User: A lone phenylalanine sits among the aliphatic and charged side chains of a mostly helical site on a carrier domain-containing protein from Protofrankia. How does this nanobody meet it?

Target: MTKNLEITVDREELRGLVADAIERPPAEVVDDADFISELDLDSLMMLEIVVRLEKRYRIKVKDEEFAGITSLNGVYDLVTAKLGGT

Starting nanobody: QVQLQESGGGLVMTGGSLRLSCAVSGRTSDVNIMAWFRQAPGKEREFVSGMRLEDGSTYSADSVKDRFTISRDKTKNTVYLQMNSLKPEDTAVYYCAASERDLFLHAEHAILYDYWGQGTQVTVSS

A model of the two together, with the target as the first chain:
Amino acid sequence: MTKNLEITVDREELRGLVADAIERPPAEVVDDADFISELDLDSLMMLEIVVRLEKRYRIKVKDEEFAGITSLNGVYDLVTAKLGGT
Amino acid sequence: QVQLQESGGGLVMTGGSLRLSCAVSGRTSDVNIMAWFRQAPGKEREFVSGMRLEDGSTYSADSVKDRFTISRDKTKNTVYLQMNSLKPEDTAVYYCAASERDLFLHAEHAILYDYWGQGTQVTVSS
């Protein structure tokens, strides 16, 4: 039997973390806005987000998972999966 | 937790070679990426070369990729930087760095690295 933690990641906390990492207002970090094409983030800003996620949630992100972090929704899905084991 | 100690720096003539060593101690099983950075006077620290320890993959900055080679000796927990065809522009303090993260495609970014050595001076004279 696989034990699942019922972890609810606070989407607004994530929005704040992402917004702070890229030095933009939270209102600009719309749930499905593409980080690269719509927010014009460069690789260093993307890495800044990931490093803060790893520290905040005590998770480790791999190269293949990094590629999937393209929006706030992607961040939410990744962190939820890492914490829940799903 | 992880401790890094560089050695092998010194004075060398243009066109010469030098090999830097980085001894890794402590909880070495947690380290996934090793890299060399350098900092010249008045400049920001810059990436030189990195290695993913799991599979031995390497990546080097364009300015050094045909002249510098990162390698390691698993039996001694030591990472090396072989520097050939040295130029005055290579004069810098060279730092060994280690990361527990598994983000090797981003190895050129200093923010990735949790542990740093004290640095070793390399001086290349004309």

Reply: Every structure and binding outcome here comes from a predictive model, with nothing measured. Numbering is sequential along each chain. Positions 100 to 112 belong to the binder's CDR3 loop, and lower numbers are the target's unless I say otherwise.

That phenylalanine is F66. The binder's L103 rests against it, V61 and K62, while H106 lies against F66 and L47. R101 leans on V51 and forms a salt bridge with E54. The backbones of F104 and L105 hydrogen-bond to D63. H109 covers L44 and L47, and I111 meets L47, E48 and V51.

User: What does H106R+I111G do in the first round?

Reply: Computed binding goes down sharply, so the starting design remains the parent, the best so far. Both old side chains touch L47, and the variant cannot be placed reliably. Stripping that nonpolar cover may be the cause, though neither substitution is tested alone.

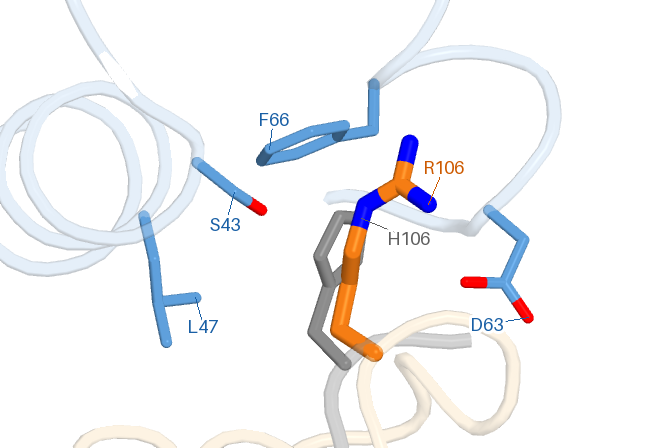
H106R, with the old side chain gray, the new one orange, and target residues S43, L47, D63 and F66 blue. Dashes in these pictures mark polar contacts in a single prediction; the text goes by what most predictions agree on, which may be fewer bonds.

User: And F104L+L105V?

Reply: It is inferior by the score. The binder shifts, both backbone hydrogen bonds to D63 disappear, and neither new residue holds a lasting contact. R101 also leaves V51, and H106 trades F66 for S43.

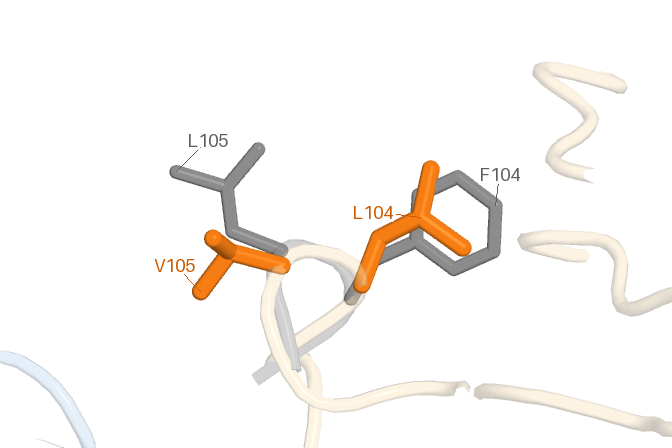
F104L+L105V, with the old binder laid onto the new pose.

User: What about R101H+L105Q?

Reply: Computed binding goes up, making this the parent. Histidine still lies against V51 and E54, with a hydrogen bond replacing the salt bridge, and glutamine keeps leucine's contacts with D63. Such similar contacts leave the gain unexplained.

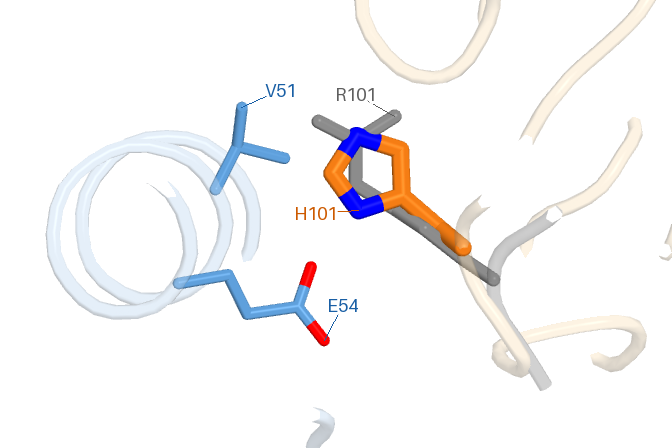
R101H beside target residues V51 and E54.

User: How does H101N fare?

Reply: By the score, it is inferior to the parent. Asparagine hydrogen-bonds to E54 but no longer presses against it or V51, which suggests that the hydrogen bond cannot stand in for a larger side chain's surface.

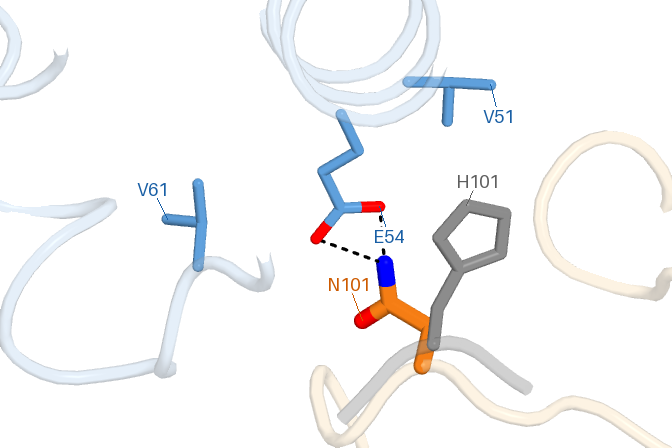
H101N with target residues V51, E54 and V61.

User: What comes of H106M+I111V?

Reply: Computed binding goes down. Methionine keeps L47 and F66 and adds S43, while the shorter valine keeps L47 but loses E48. New contacts appear elsewhere, including a salt bridge from binder R52 to D63, so the cause is unclear.

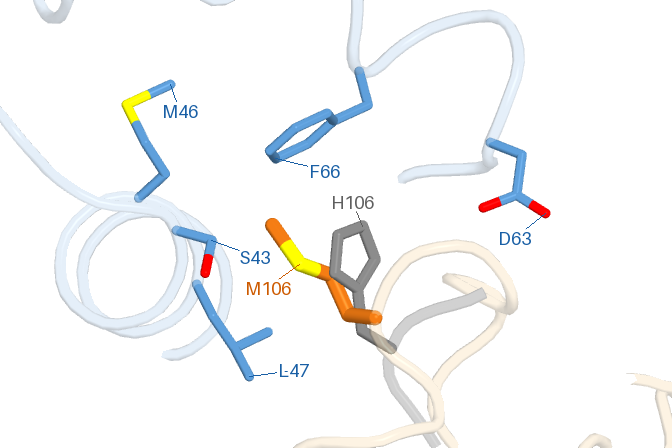
H106M among target residues S43, L47, D63 and F66.

User: And L103K+F104W+L112F?

Reply: This round's variant is inferior by the score. It docks differently: lysine abandons leucine's place at V61, K62 and F66 and only grazes E48, while position 104 loses its bond to D63. Position 112 still meets L47. No single substitution can be blamed.

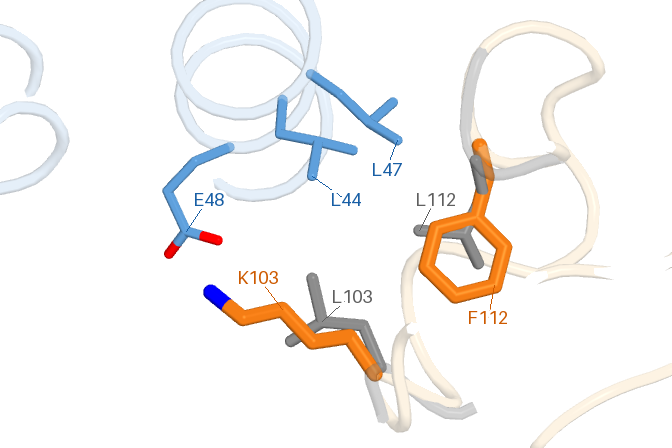
L103K and L112F near target residues L44, L47 and E48, with the old binder laid onto the new pose.

User: What does D102E do?

Reply: It sends computed binding up and joins R101H+L105Q in the parent. Aspartate only brushes V61, K62 and D63, and glutamate brushes K60 as well. The longer acid may bring its charge nearer that lysine, though such light contact is thin evidence.

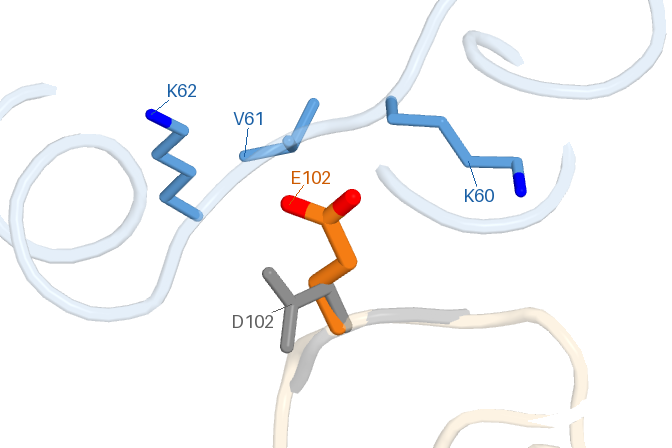
D102E beside target residues K60, V61 and K62.

User: And H101E?

Reply: Computed binding goes down steeply. Histidine touches V51 and bonds to E54, whereas glutamate yields no dependable binding arrangement. Repulsion from the negatively charged E54 is a likely reason.

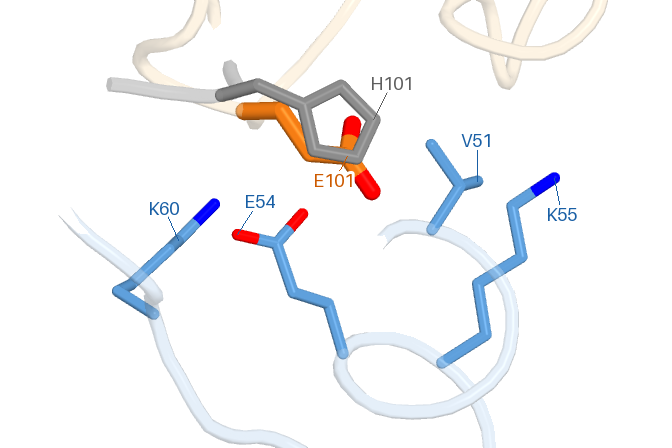
H101E with target residues V51, E54, K55 and K60.

User: How about I111Y?

Reply: Computed binding is essentially unchanged, and the parent stays. Tyrosine retains isoleucine's contacts in this parent, L44, L47 and E48, and adds V51. There seems to be room for a ring, but little reward.

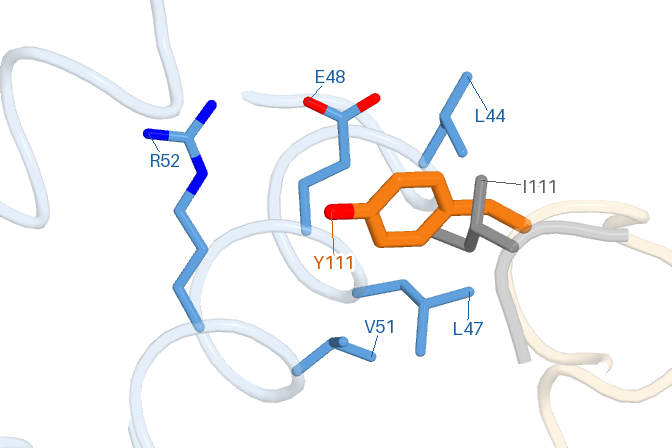
I111Y against target residues L44, L47, E48 and V51.

User: What happens with L103Y?

Reply: It is far inferior by the score. Tyrosine keeps V61 and F66 and exchanges K62 for V50 and D63, but Q105 lets go of D63 and H101 leaves V51. The bulkier ring may unseat the surrounding loop.

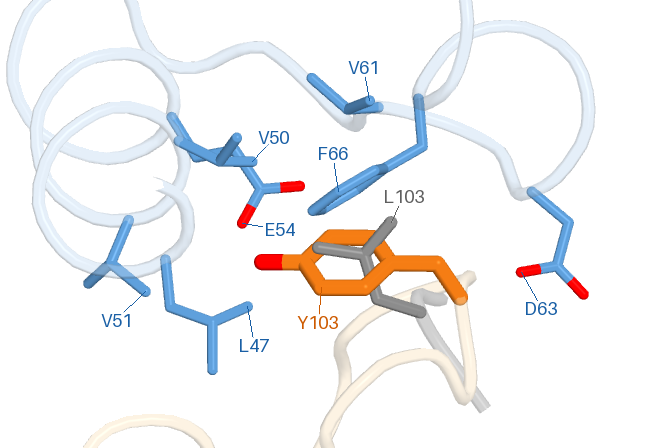
L103Y among target residues V50, V61, D63 and F66.

User: And Q105L+I111M?

Reply: The two designs are about level by the score, so neither substitution is kept. Leucine preserves the contacts with D63, as befits a hydrogen bond made by backbone. Methionine holds L47 and E48 but not L44.

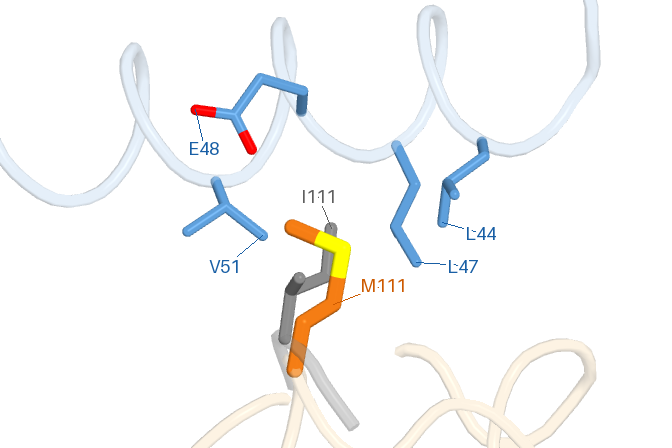
I111M near target residues L44, L47, E48 and V51.

User: What does L112F do alone?

Reply: Computed binding goes down a long way. Either residue touches L47, but with phenylalanine, L103 stops nestling against V61 and K62, despite a new backbone bond to V61, and Q105 no longer rests on D63. The added bulk plausibly disturbs the loop's fit.

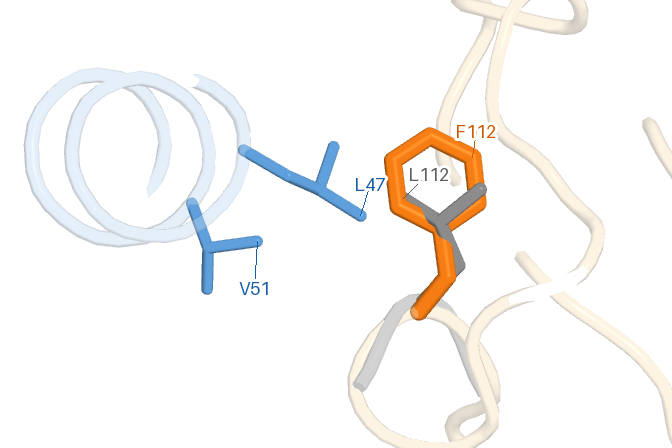
L112F beside target residues L47 and V51.

User: And L103Y+Q105N?

Reply: The pair is far inferior by the score. Tyrosine spreads onto L47, V50 and D63 and hydrogen-bonds to E54, yet position 105 loses its backbone bond and only skims D63. L103Y alone also breaks that bond, which points to the tyrosine.

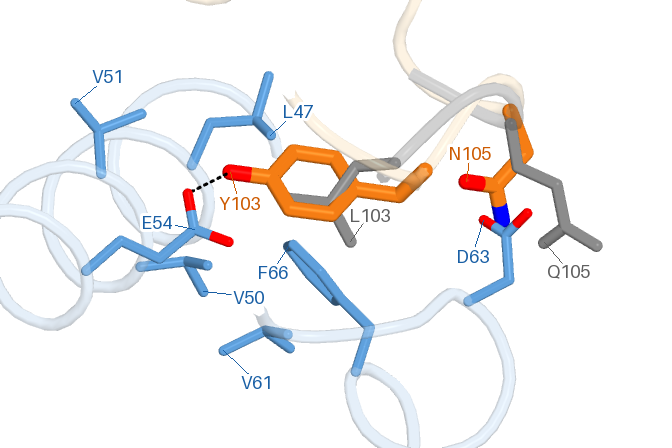
L103Y+Q105N with target residues L47, V50, E54, V61, D63 and F66.

User: What about L103K by itself?

Reply: Computed binding goes down heavily. Leucine's seat on V61, K62 and F66 gives way to a complex too uncertain to interpret. A charged tip probably suits the nonpolar V61 and F66 poorly.

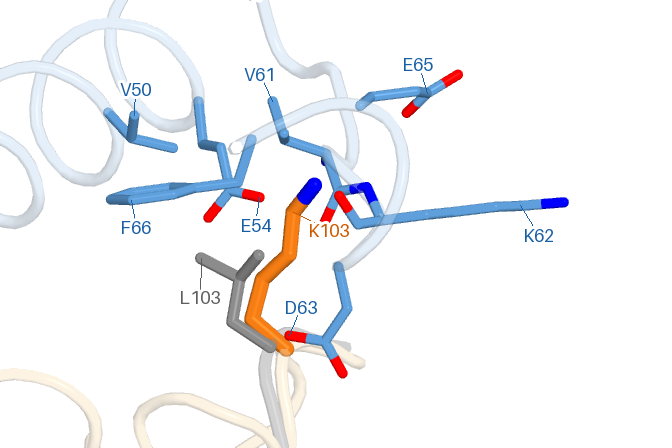
L103K near target residues V61, K62, D63 and F66, with the variant laid onto the earlier design's pose.

User: How does H101R+Q105N+H106N do?

Reply: It is superior by the score and becomes the parent. Arginine keeps V51 and restores the E54 salt bridge, and N105 holds D63 as glutamine does. N106 keeps L47 but gives up F66, while H109 leaves L44 and L112 leaves L47. The charge pair may help, but the three substitutions share the credit.

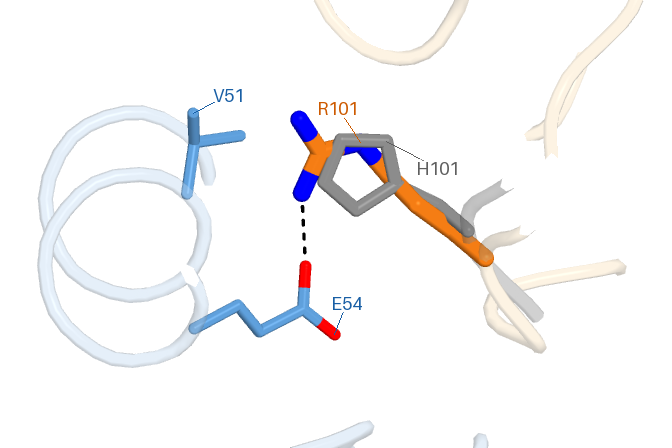
H101R beside target residues V51 and E54.

User: And D30W+L103K+N105H?

Reply: Computed binding goes far down. Binder position 30, in CDR1, has no stable contact before or after. The binder shifts, lysine leaves V61 and F66, and positions 104 and 105 lose their backbone bonds to D63. This resembles the cost of L103K alone, though the other substitutions may contribute.

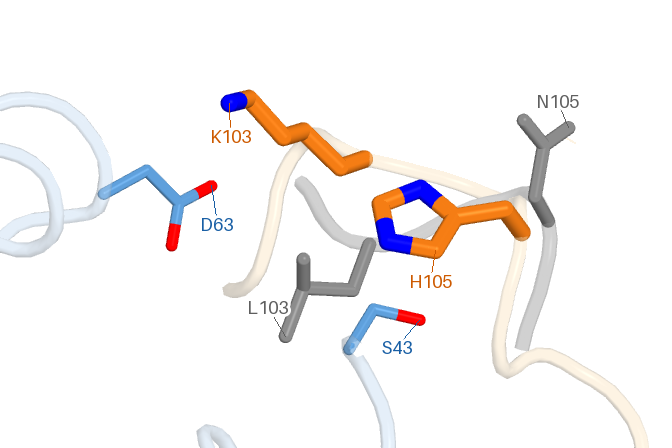
L103K and N105H near target residues S43 and D63, with the old binder laid onto the new pose.

User: What does N105L+N106L give?

Reply: A design inferior to the parent by the score. Both leucines reach F66, and the D63 backbone bond and L47 contact survive. However, L103 swaps its snug contact with V61 for a backbone bond, and I111 leaves E48. Crowding around F66 may be responsible.

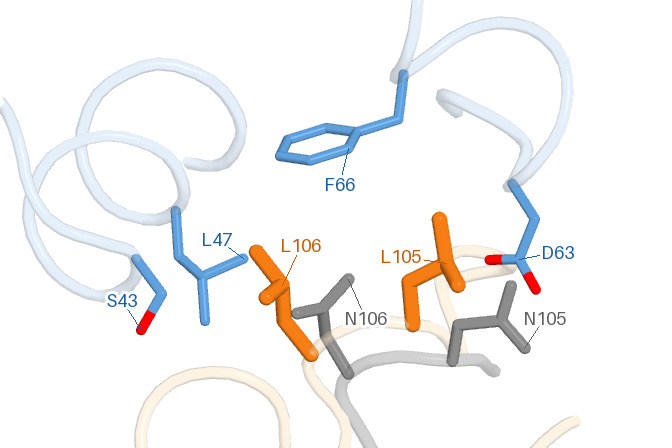
N105L+N106L with target residues S43, L47, D63 and F66.

User: Which design is best overall?

Reply: The parent produced by H101R+Q105N+H106N, which differs from the start by D102E+L105N+H106N. It is far superior to the start by the score, and its interface is predicted with moderate confidence.

Final nanobody: QVQLQESGGGLVMTGGSLRLSCAVSGRTSDVNIMAWFRQAPGKEREFVSGMRLEDGSTYSADSVKDRFTISRDKTKNTVYLQMNSLKPEDTAVYYCAASERELFNNAEHAILYDYWGQGTQVTVSS

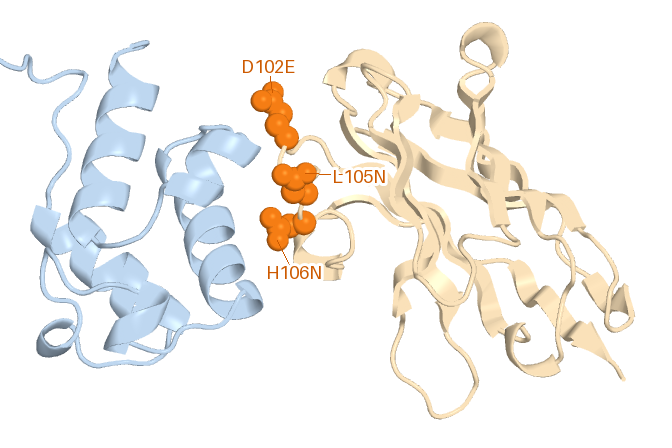
The whole final complex, with the target pale blue, the binder pale orange, and side chains that differ from the start as orange spheres.

User: So what does this target want from a binder?

Reply: The predictions favor an interface carried by CDR3, with leucine at 103 against V61 and F66, and arginine or histidine at 101 to cover V51 while bonding to E54. They favor keeping the backbone of 104 and 105 bonded to D63, which leucine, glutamine and asparagine at 105 all permit, and glutamate at 102 near K60. N106 and H109 cover L47, and position 111, by E48 and V51, suits a sizeable, largely nonpolar side chain.

They disfavor lysine or tyrosine at 103, glutamate or asparagine at 101, and phenylalanine at 112. Small residues at 111 are also suspect, though tested only in combination. Extra contacts seem not to pay when they displace the loop from V61 or D63.